Q: The target is bacterial shikimate kinase: MRIYLIGFMCSGKSTVGSLLSRSLNIPFYDVDEEVQKREGLSIPQIFEKKGEAYFRKLEFEVLKDLSEKENVVISTGGGLGANEEALNFMKSRGTTVFIDIPFEVFLERCKDSKERPLLKRPLDEIKNLFEERRKIYSKADIKVKGEKPPEEVVKEILLSLEGNALGG

The starting nanobody is: EVQLLESGGGEVQPGGSLRLSCAASGFTLSNYSMSWYRQAPGKQREWVSHISYDGGTRYAESVKGRFTISRDNAKNTLYLQMSSLRAEDTAVYYCARGGGYSLLTISVWGQGTLVTVKP

Backbone model:
């Protein structure tokens, strides 16, 4: 059982992923954290020292490596889940879950993070990125409402997984 | 040293066209997402257009259909082709290198080039 959590930053992927991992008794990995462990650098440092293209290639390689595990919950960064090649790969290897949130909830959750400089950019730029990425995320196998409390989001995911198993 | 240098600004009549250039030095432009911004006198800087490292393009609604972002990797240069120019397009135009997750961090700014649309 491979479960992939996709969605925009601040959608709650890491919190939901950890809870889902405990409910299913399978390990949880975050692709961005694994990239940083592999490089010994923060993601901003990787971008500065090696470039964005290098990071995106490494990000996908880490996703592929983690996908060799038979039972796993994997959360992805906002860019990887909006890459159609990566999304198609994940859909071929397991179940993709889009944790969807309204734009206003995204803004509220991200404004409290001093490590998230996105909100220092023009609002129309952020909204354009959000809307374009949502189109790709919506191609996931399952969509859940991420504005709910994390425990309720996990319950919705589990119910959807049972429905798919009955269908298949 | 990492630098961006805009050029191609000037005066143009309404409905006219200009092509802005942004020469990059000290880094390989194709390894990063790149953006154009503009700032009119007395206004906040606003986003105009973006090209991702893999070639995907995005535009602000106010310029969609009139402006085209592109790059020439061999010349290490970013372009903004502007057509059907209007008075509200008068601004200093800046190119920027996107750091972090594409649009999450701007790590390098150019000095800007002035575009004036006058009757």
């Amino acid at each position: 059982m491979r479960i992939y959590l996709i969605g925009f930053m601040c959608s709650g992927k890491s919190t939901v992923g950890s809870l889902l991992s405990r409910s299913l008794n399978i390990p949880f990995y975050d692709v961005d954290e694994e990239v940083q462990k592999r490089e010994g650098l923060s993601i901003p440092q990787i971008f500065e020292k090696k470039g964005e293209a290098y990071f995106r290639k490494l990000e996908f390689e880490v996703l592929k490596d983690l996908s060799e595990k038979e039972n796993v919950v994997i959360s992805t960064g906002g860019g990887l889940g909006a890459n159609e090649e990566a999304l198609n790969f994940m859909k071929s290897r397991g179940t993709t879950v889009f944790i969807d949130i309204p734009f206003e909830v995204f803004l509220e959750r991200c404004k409290d993070s001093k490590e998230r400089p996105l909100l220092k950019r023009p609002l129309d730029e952020i909204k354009n990125l959000f809307e374009e990425r949502r189109k790709i995320y919506s191609k996931a196998d399952i969509k859940v409402k991420g504005e709910k409390p994390p425990e309720e989001v996990v319950k919705e995911i589990l119910l959807s997984l049972e429905g798919n198993a009955l269908g298949g | 040293e990492v630098q961006l240098l805009e050029s191609g600004g000037g005066e143009v009549q309404p409905g006219g066209s200009l092509r802005l250039s942004c020469a990059a030095s000290g880094f390989t432009l194709s390894n990063y997402s790149m953006s154009w911004y503009r700032q009119a006198p007395g206004k906040q800087r606003e986003w105009v257009s973006h090209i991702s490292y893999d070639g995907g393009t995005r535009y602000a609604e106010s310029v969609k259909g009139r402006f085209t972002i592109s790059r020439d990797n061999a010349k290490n240069t970013l372009y903004l082709q502007m057509s059907s120019l209007r008075a509200e397009d008068t601004a200093v135009y800046y190119c920027a290198r996107g750091g972090g997750y594409s649009l999450l961090t701007i790590s390098v700014w150019g000095q800007g080039t002035l575009v004036t649309v006058k009757p």

How does it sit?

A: The structures and binding outcomes here are all computed, not measured. The binder's CDR1 loop and Tyr53 of CDR2 meet the target helix around Glu52 and Ala53. Framework residues Tyr37 and Trp47 rest against target Pro122 and Glu125, while CDR3 reaches target Glu48 and Arg121.

Q: What comes of the binder swaps Ser102→Pro and Leu103→Ile in CDR3?

A: Predicted binding is improved, and this becomes the current lead. Both positions lose backbone hydrogen bonds to target Arg121. Pro102 only grazes target Met9 and Arg56, and Ile103 makes no lasting contact, but binder Tyr101 gains a backbone hydrogen bond to Arg56. Proline may usefully stiffen the loop, though this step cannot separate the swaps.

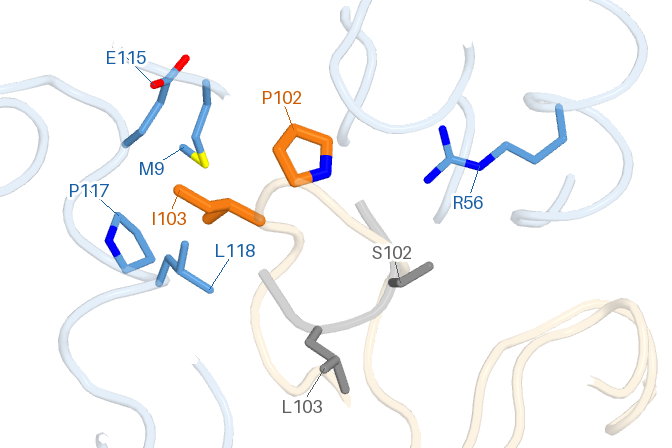
Ser102→Pro and Leu103→Ile near target Met9, Arg56 and Pro117, with the old binder overlaid on the new pose, old side chains gray, new ones orange and target residues blue. Here and below, any dashes link polar atoms that lie close in one sampled model; only those that persist from model to model count as bonds in the text.

Q: And Tyr53→Lys in CDR2?

A: This is expected to be a much weaker binder. Tyrosine lies against target Glu52, Ala53 and Arg56, whereas the variant cannot be placed reliably. Lysine plausibly sacrifices a flat packing surface while bringing positive charge near Arg56.

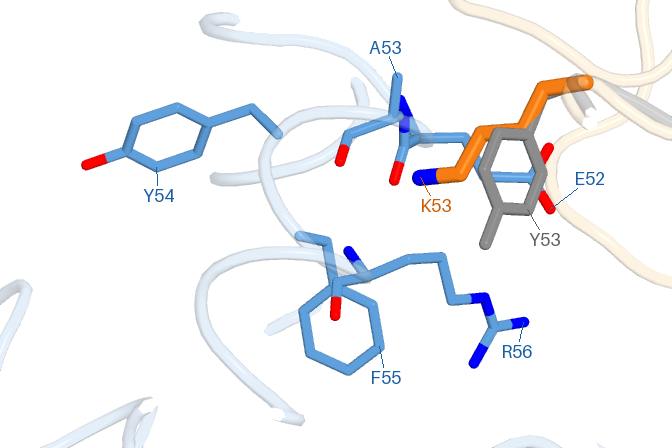
Tyr53→Lys overlaid on the earlier pose, beside target Glu52, Ala53 and Arg56.

Q: What does Gly99→Ser do in CDR3?

A: It improves predicted binding and is carried forward. Glycine brushes target Arg121, and serine adds only faint contact with Phe47 and Glu52. The benefit may come from reshaping the loop: binder Tyr101 leaves target Met9 and Arg56 for hydrophobic Ile43 and Phe47, and binder Ile103 settles against target Leu129.

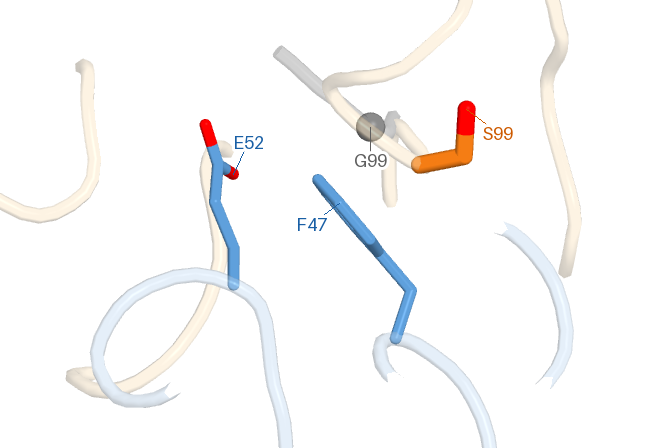
Gly99→Ser beside target Phe47 and Glu52.

Q: How about Tyr101→Phe, in the same loop?

A: Predicted binding is reduced. Tyrosine hydrogen-bonds to target Asp32 and nestles against Ile43 and Phe47, while phenylalanine keeps only Ile43. The hydroxyl probably anchors the ring where it fits well.

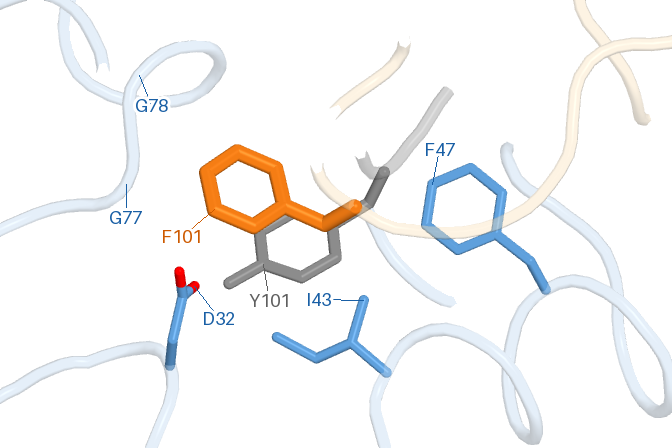
Tyr101→Phe among target Asp32, Ile43 and Phe47.

Q: And Thr105→Glu, further along CDR3?

A: A stronger binder is expected, so this is now the current lead. Threonine's backbone hydrogen bond to target Arg121 gives way to packing and a salt bridge with Lys120, suggesting that negative charge suits this basic patch. Binder Ser99 and Gly100 also gain backbone hydrogen bonds to target Arg121 and Arg133, respectively, although binder Ile103 and Leu104 lose some packing.

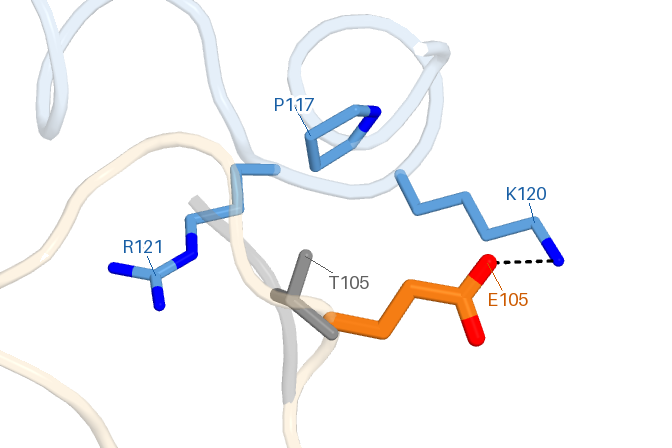
Thr105→Glu near target Pro117, Lys120 and Arg121.

Q: What happens with Tyr101→Gln and Pro102→Ser together?

A: The pair reduces predicted binding. Tyrosine's bond to target Asp32 and its fit against Ile43, Phe47 and Phe55 are replaced by glancing contacts. Proline touches target Phe8, Met9 and Leu129; serine keeps Leu129 and adds a backbone hydrogen bond to Arg121. These polar replacements probably cover the hydrophobic surfaces poorly.

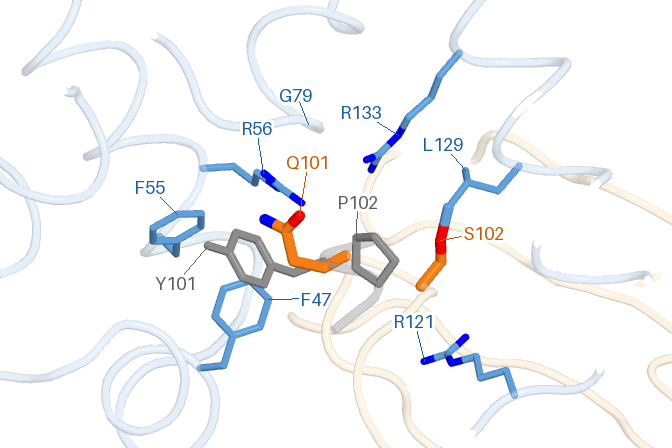
Tyr101→Gln and Pro102→Ser with target Phe47, Phe55, Arg121 and Leu129.

Q: What about Tyr32→Ile in CDR1 with Ser99→Gln in CDR3?

A: Predicted binding is sharply reduced. Tyr32 hydrogen-bonds to the backbone of target Phe47 and covers Gly51, but isoleucine has no hydroxyl and merely skims Glu52. Binder Asn31 also loses its backbone bonds to the target. Gln99 keeps the bond to target Arg121 and adds contact with Phe47, so disturbed CDR1 binding seems the likelier cause, though neither swap is isolated.

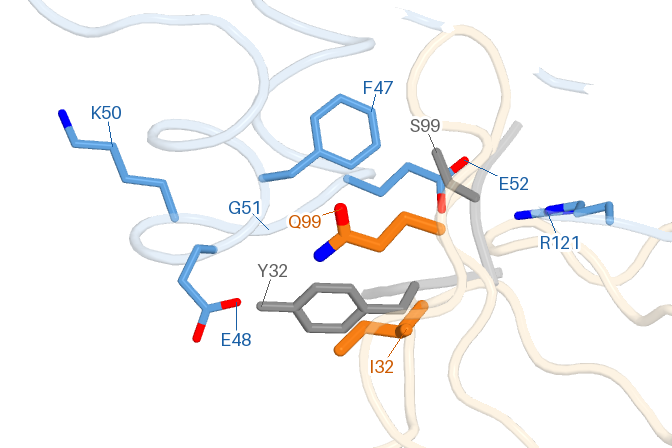
Tyr32→Ile and Ser99→Gln near target Phe47, Gly51, Glu52 and Arg121.

Q: How do Tyr53→Gly in CDR2 and Arg97→Glu in CDR3 fare?

A: The prediction is a far weaker binder, with no trustworthy placement on the target. Glycine removes the ring that meets target Glu52, Ala53 and Arg56. Glutamate replaces the arginine that forms a salt bridge with target Glu48, potentially turning attraction into repulsion. Either or both could be responsible.

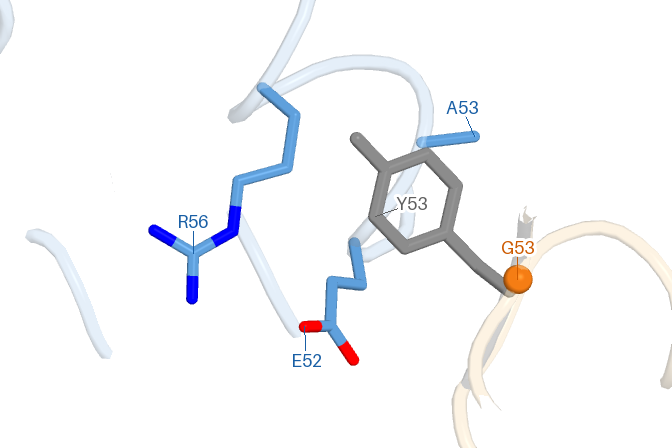
Tyr53→Gly overlaid on the earlier pose, beside target Glu52, Ala53 and Arg56.

Q: And Pro102→Asn on its own?

A: Predicted binding is greatly reduced. Of proline's target partners Phe8, Met9 and Leu129, asparagine retains only Met9. The binder shifts and, despite some new contacts, its Ser99 and Gly100 lose their bonds to target Arg121 and Arg133. Proline appears to supply both a nonpolar surface and a useful loop shape.

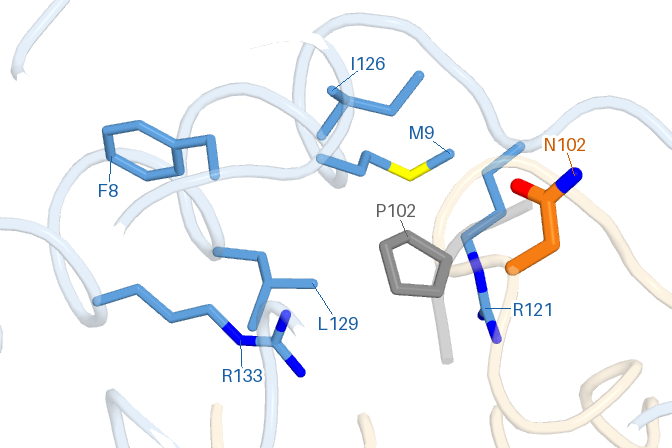
Pro102→Asn among target Phe8, Met9 and Leu129.

Q: What does Gly98→Tyr do near the base of CDR3?

A: It is expected to give a weaker binder. Glycine hardly meets target Glu52 and Arg121, while tyrosine hydrogen-bonds to Glu125. However, the loop again loses backbone bonds to target Arg121 and Arg133, and binder Pro102 leaves target Leu129. The added bulk may displace its neighbors.

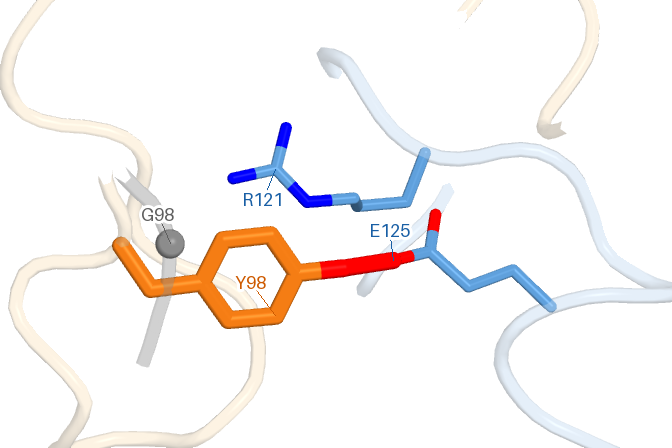
Gly98→Tyr beside target Arg121 and Glu125.

Q: And Ser33→Asn in CDR1 with Arg58→Tyr in CDR2?

A: This step reduces predicted binding substantially. Asn33 still hydrogen-bonds to target Glu52 but lacks serine's backbone bond to it. Tyr58 keeps arginine's contact with target Glu132, losing Leu129 and the hydrogen bond to Asn128. Binder Tyr32 also loses its bond to target Phe47, so both loops may be less well seated.

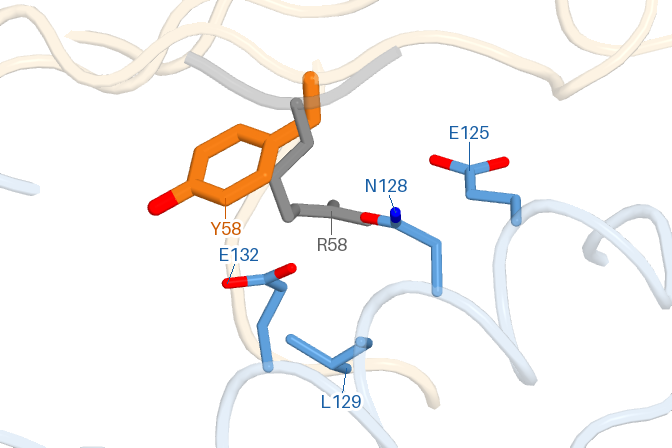
Arg58→Tyr near target Asn128, Leu129 and Glu132.

Q: What if Arg58→Tyr comes with Tyr101→Ile instead?

A: Predicted binding is reduced against the current lead. Tyr58 again retains only target Glu132. Ile101 touches target Phe47 but gives up tyrosine's contacts with Asp32, Ile43 and Phe55, presumably because it is shorter and lacks a hydroxyl. Each swap's share is unknown.

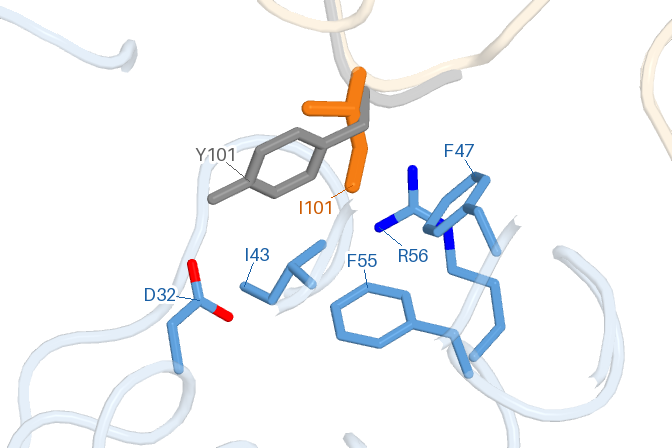
Tyr101→Ile among target Asp32, Ile43, Phe47 and Phe55.

Q: How about Tyr101→Leu with Pro102→Tyr?

A: A weaker binder is expected. The original close fits dwindle to light touches, leucine with target Phe47 and Arg56, and the new tyrosine with Arg121. Binder Glu105 also loses its salt bridge to target Lys120. An aromatic ring at 102 apparently cannot stand in for one at 101.

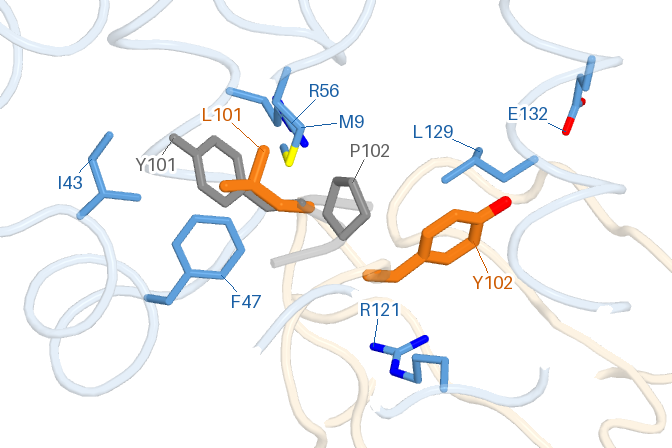
Tyr101→Leu and Pro102→Tyr near target Phe47, Arg56 and Arg121.

Q: And Ile103→Leu, restoring the starting residue?

A: Predicted binding is essentially unchanged, and the current lead keeps isoleucine. Both side chains lean on target Met9, which seems indifferent to their branching. This hints that proline mattered more in the first step, though the loop has changed since.

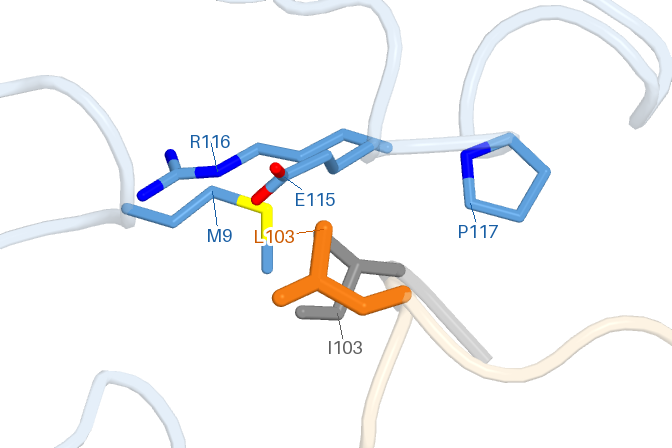
Ile103→Leu beside target Met9 and Pro117.

Q: What of Asn31→Ile in CDR1 with Tyr53→Asn in CDR2?

A: Together they reduce predicted binding. Ile31 preserves the backbone-to-backbone bonds with target Glu52 and Ala53, which do not directly involve its side chain. Asn53 keeps target Ala53 but loses Glu52 and Arg56, suggesting that the missing ring is the cost.

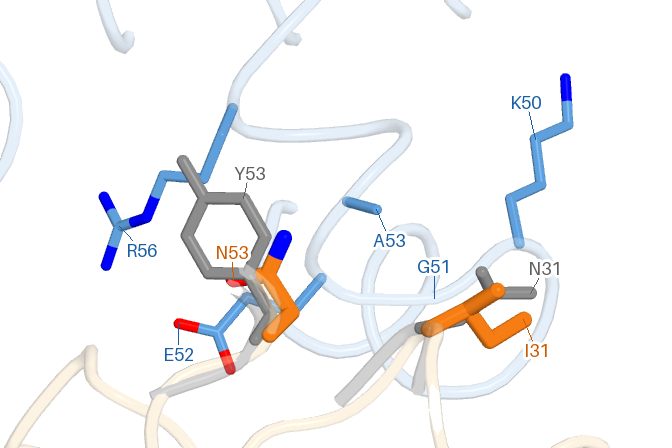
Asn31→Ile and Tyr53→Asn near target Glu52, Ala53 and Arg56.

Q: Which design comes out best overall?

A: The one carrying Gly99→Ser, Ser102→Pro, Leu103→Ile and Thr105→Glu. It is expected to be a much stronger binder than the start, and its interface is modelled with confidence.

Its sequence is: EVQLLESGGGEVQPGGSLRLSCAASGFTLSNYSMSWYRQAPGKQREWVSHISYDGGTRYAESVKGRFTISRDNAKNTLYLQMSSLRAEDTAVYYCARGSGYPILEISVWGQGTLVTVKP

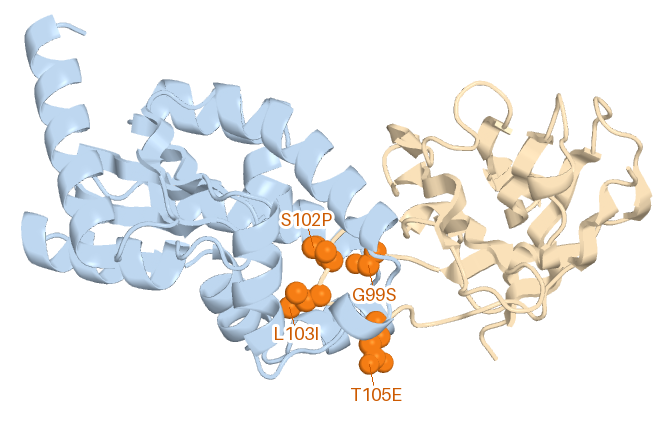
The final complex, with the target pale blue, the binder pale orange and side chains that differ from the start as orange spheres.

Q: So what does this target want from a binder?

A: The predictions favor a CDR3 with small residues at 98 to 100, including Ser99, leaving its backbone free to bond with target Arg121 and Arg133. At binder position 101 they favor tyrosine, its hydroxyl meeting target Asp32 and its ring Ile43, Phe47 and Phe55. Proline at 102 suits target Phe8, Met9 and Leu129, either isoleucine or leucine serves at 103, and glutamate at 105 complements target Lys120.

They also favor keeping binder Tyr32, Ser33 and especially aromatic Tyr53 around target Glu52, with binder Arg58 facing target Asn128 and binder Arg97 facing target Glu48, although of these only Tyr53 is changed alone. Framework Tyr37 and Trp47 contribute contacts but are never varied. The predictions discourage removing the ring at 53, the hydroxyl at 101 or the proline at 102, and adding bulk at 98 at the expense of the loop's backbone bonds.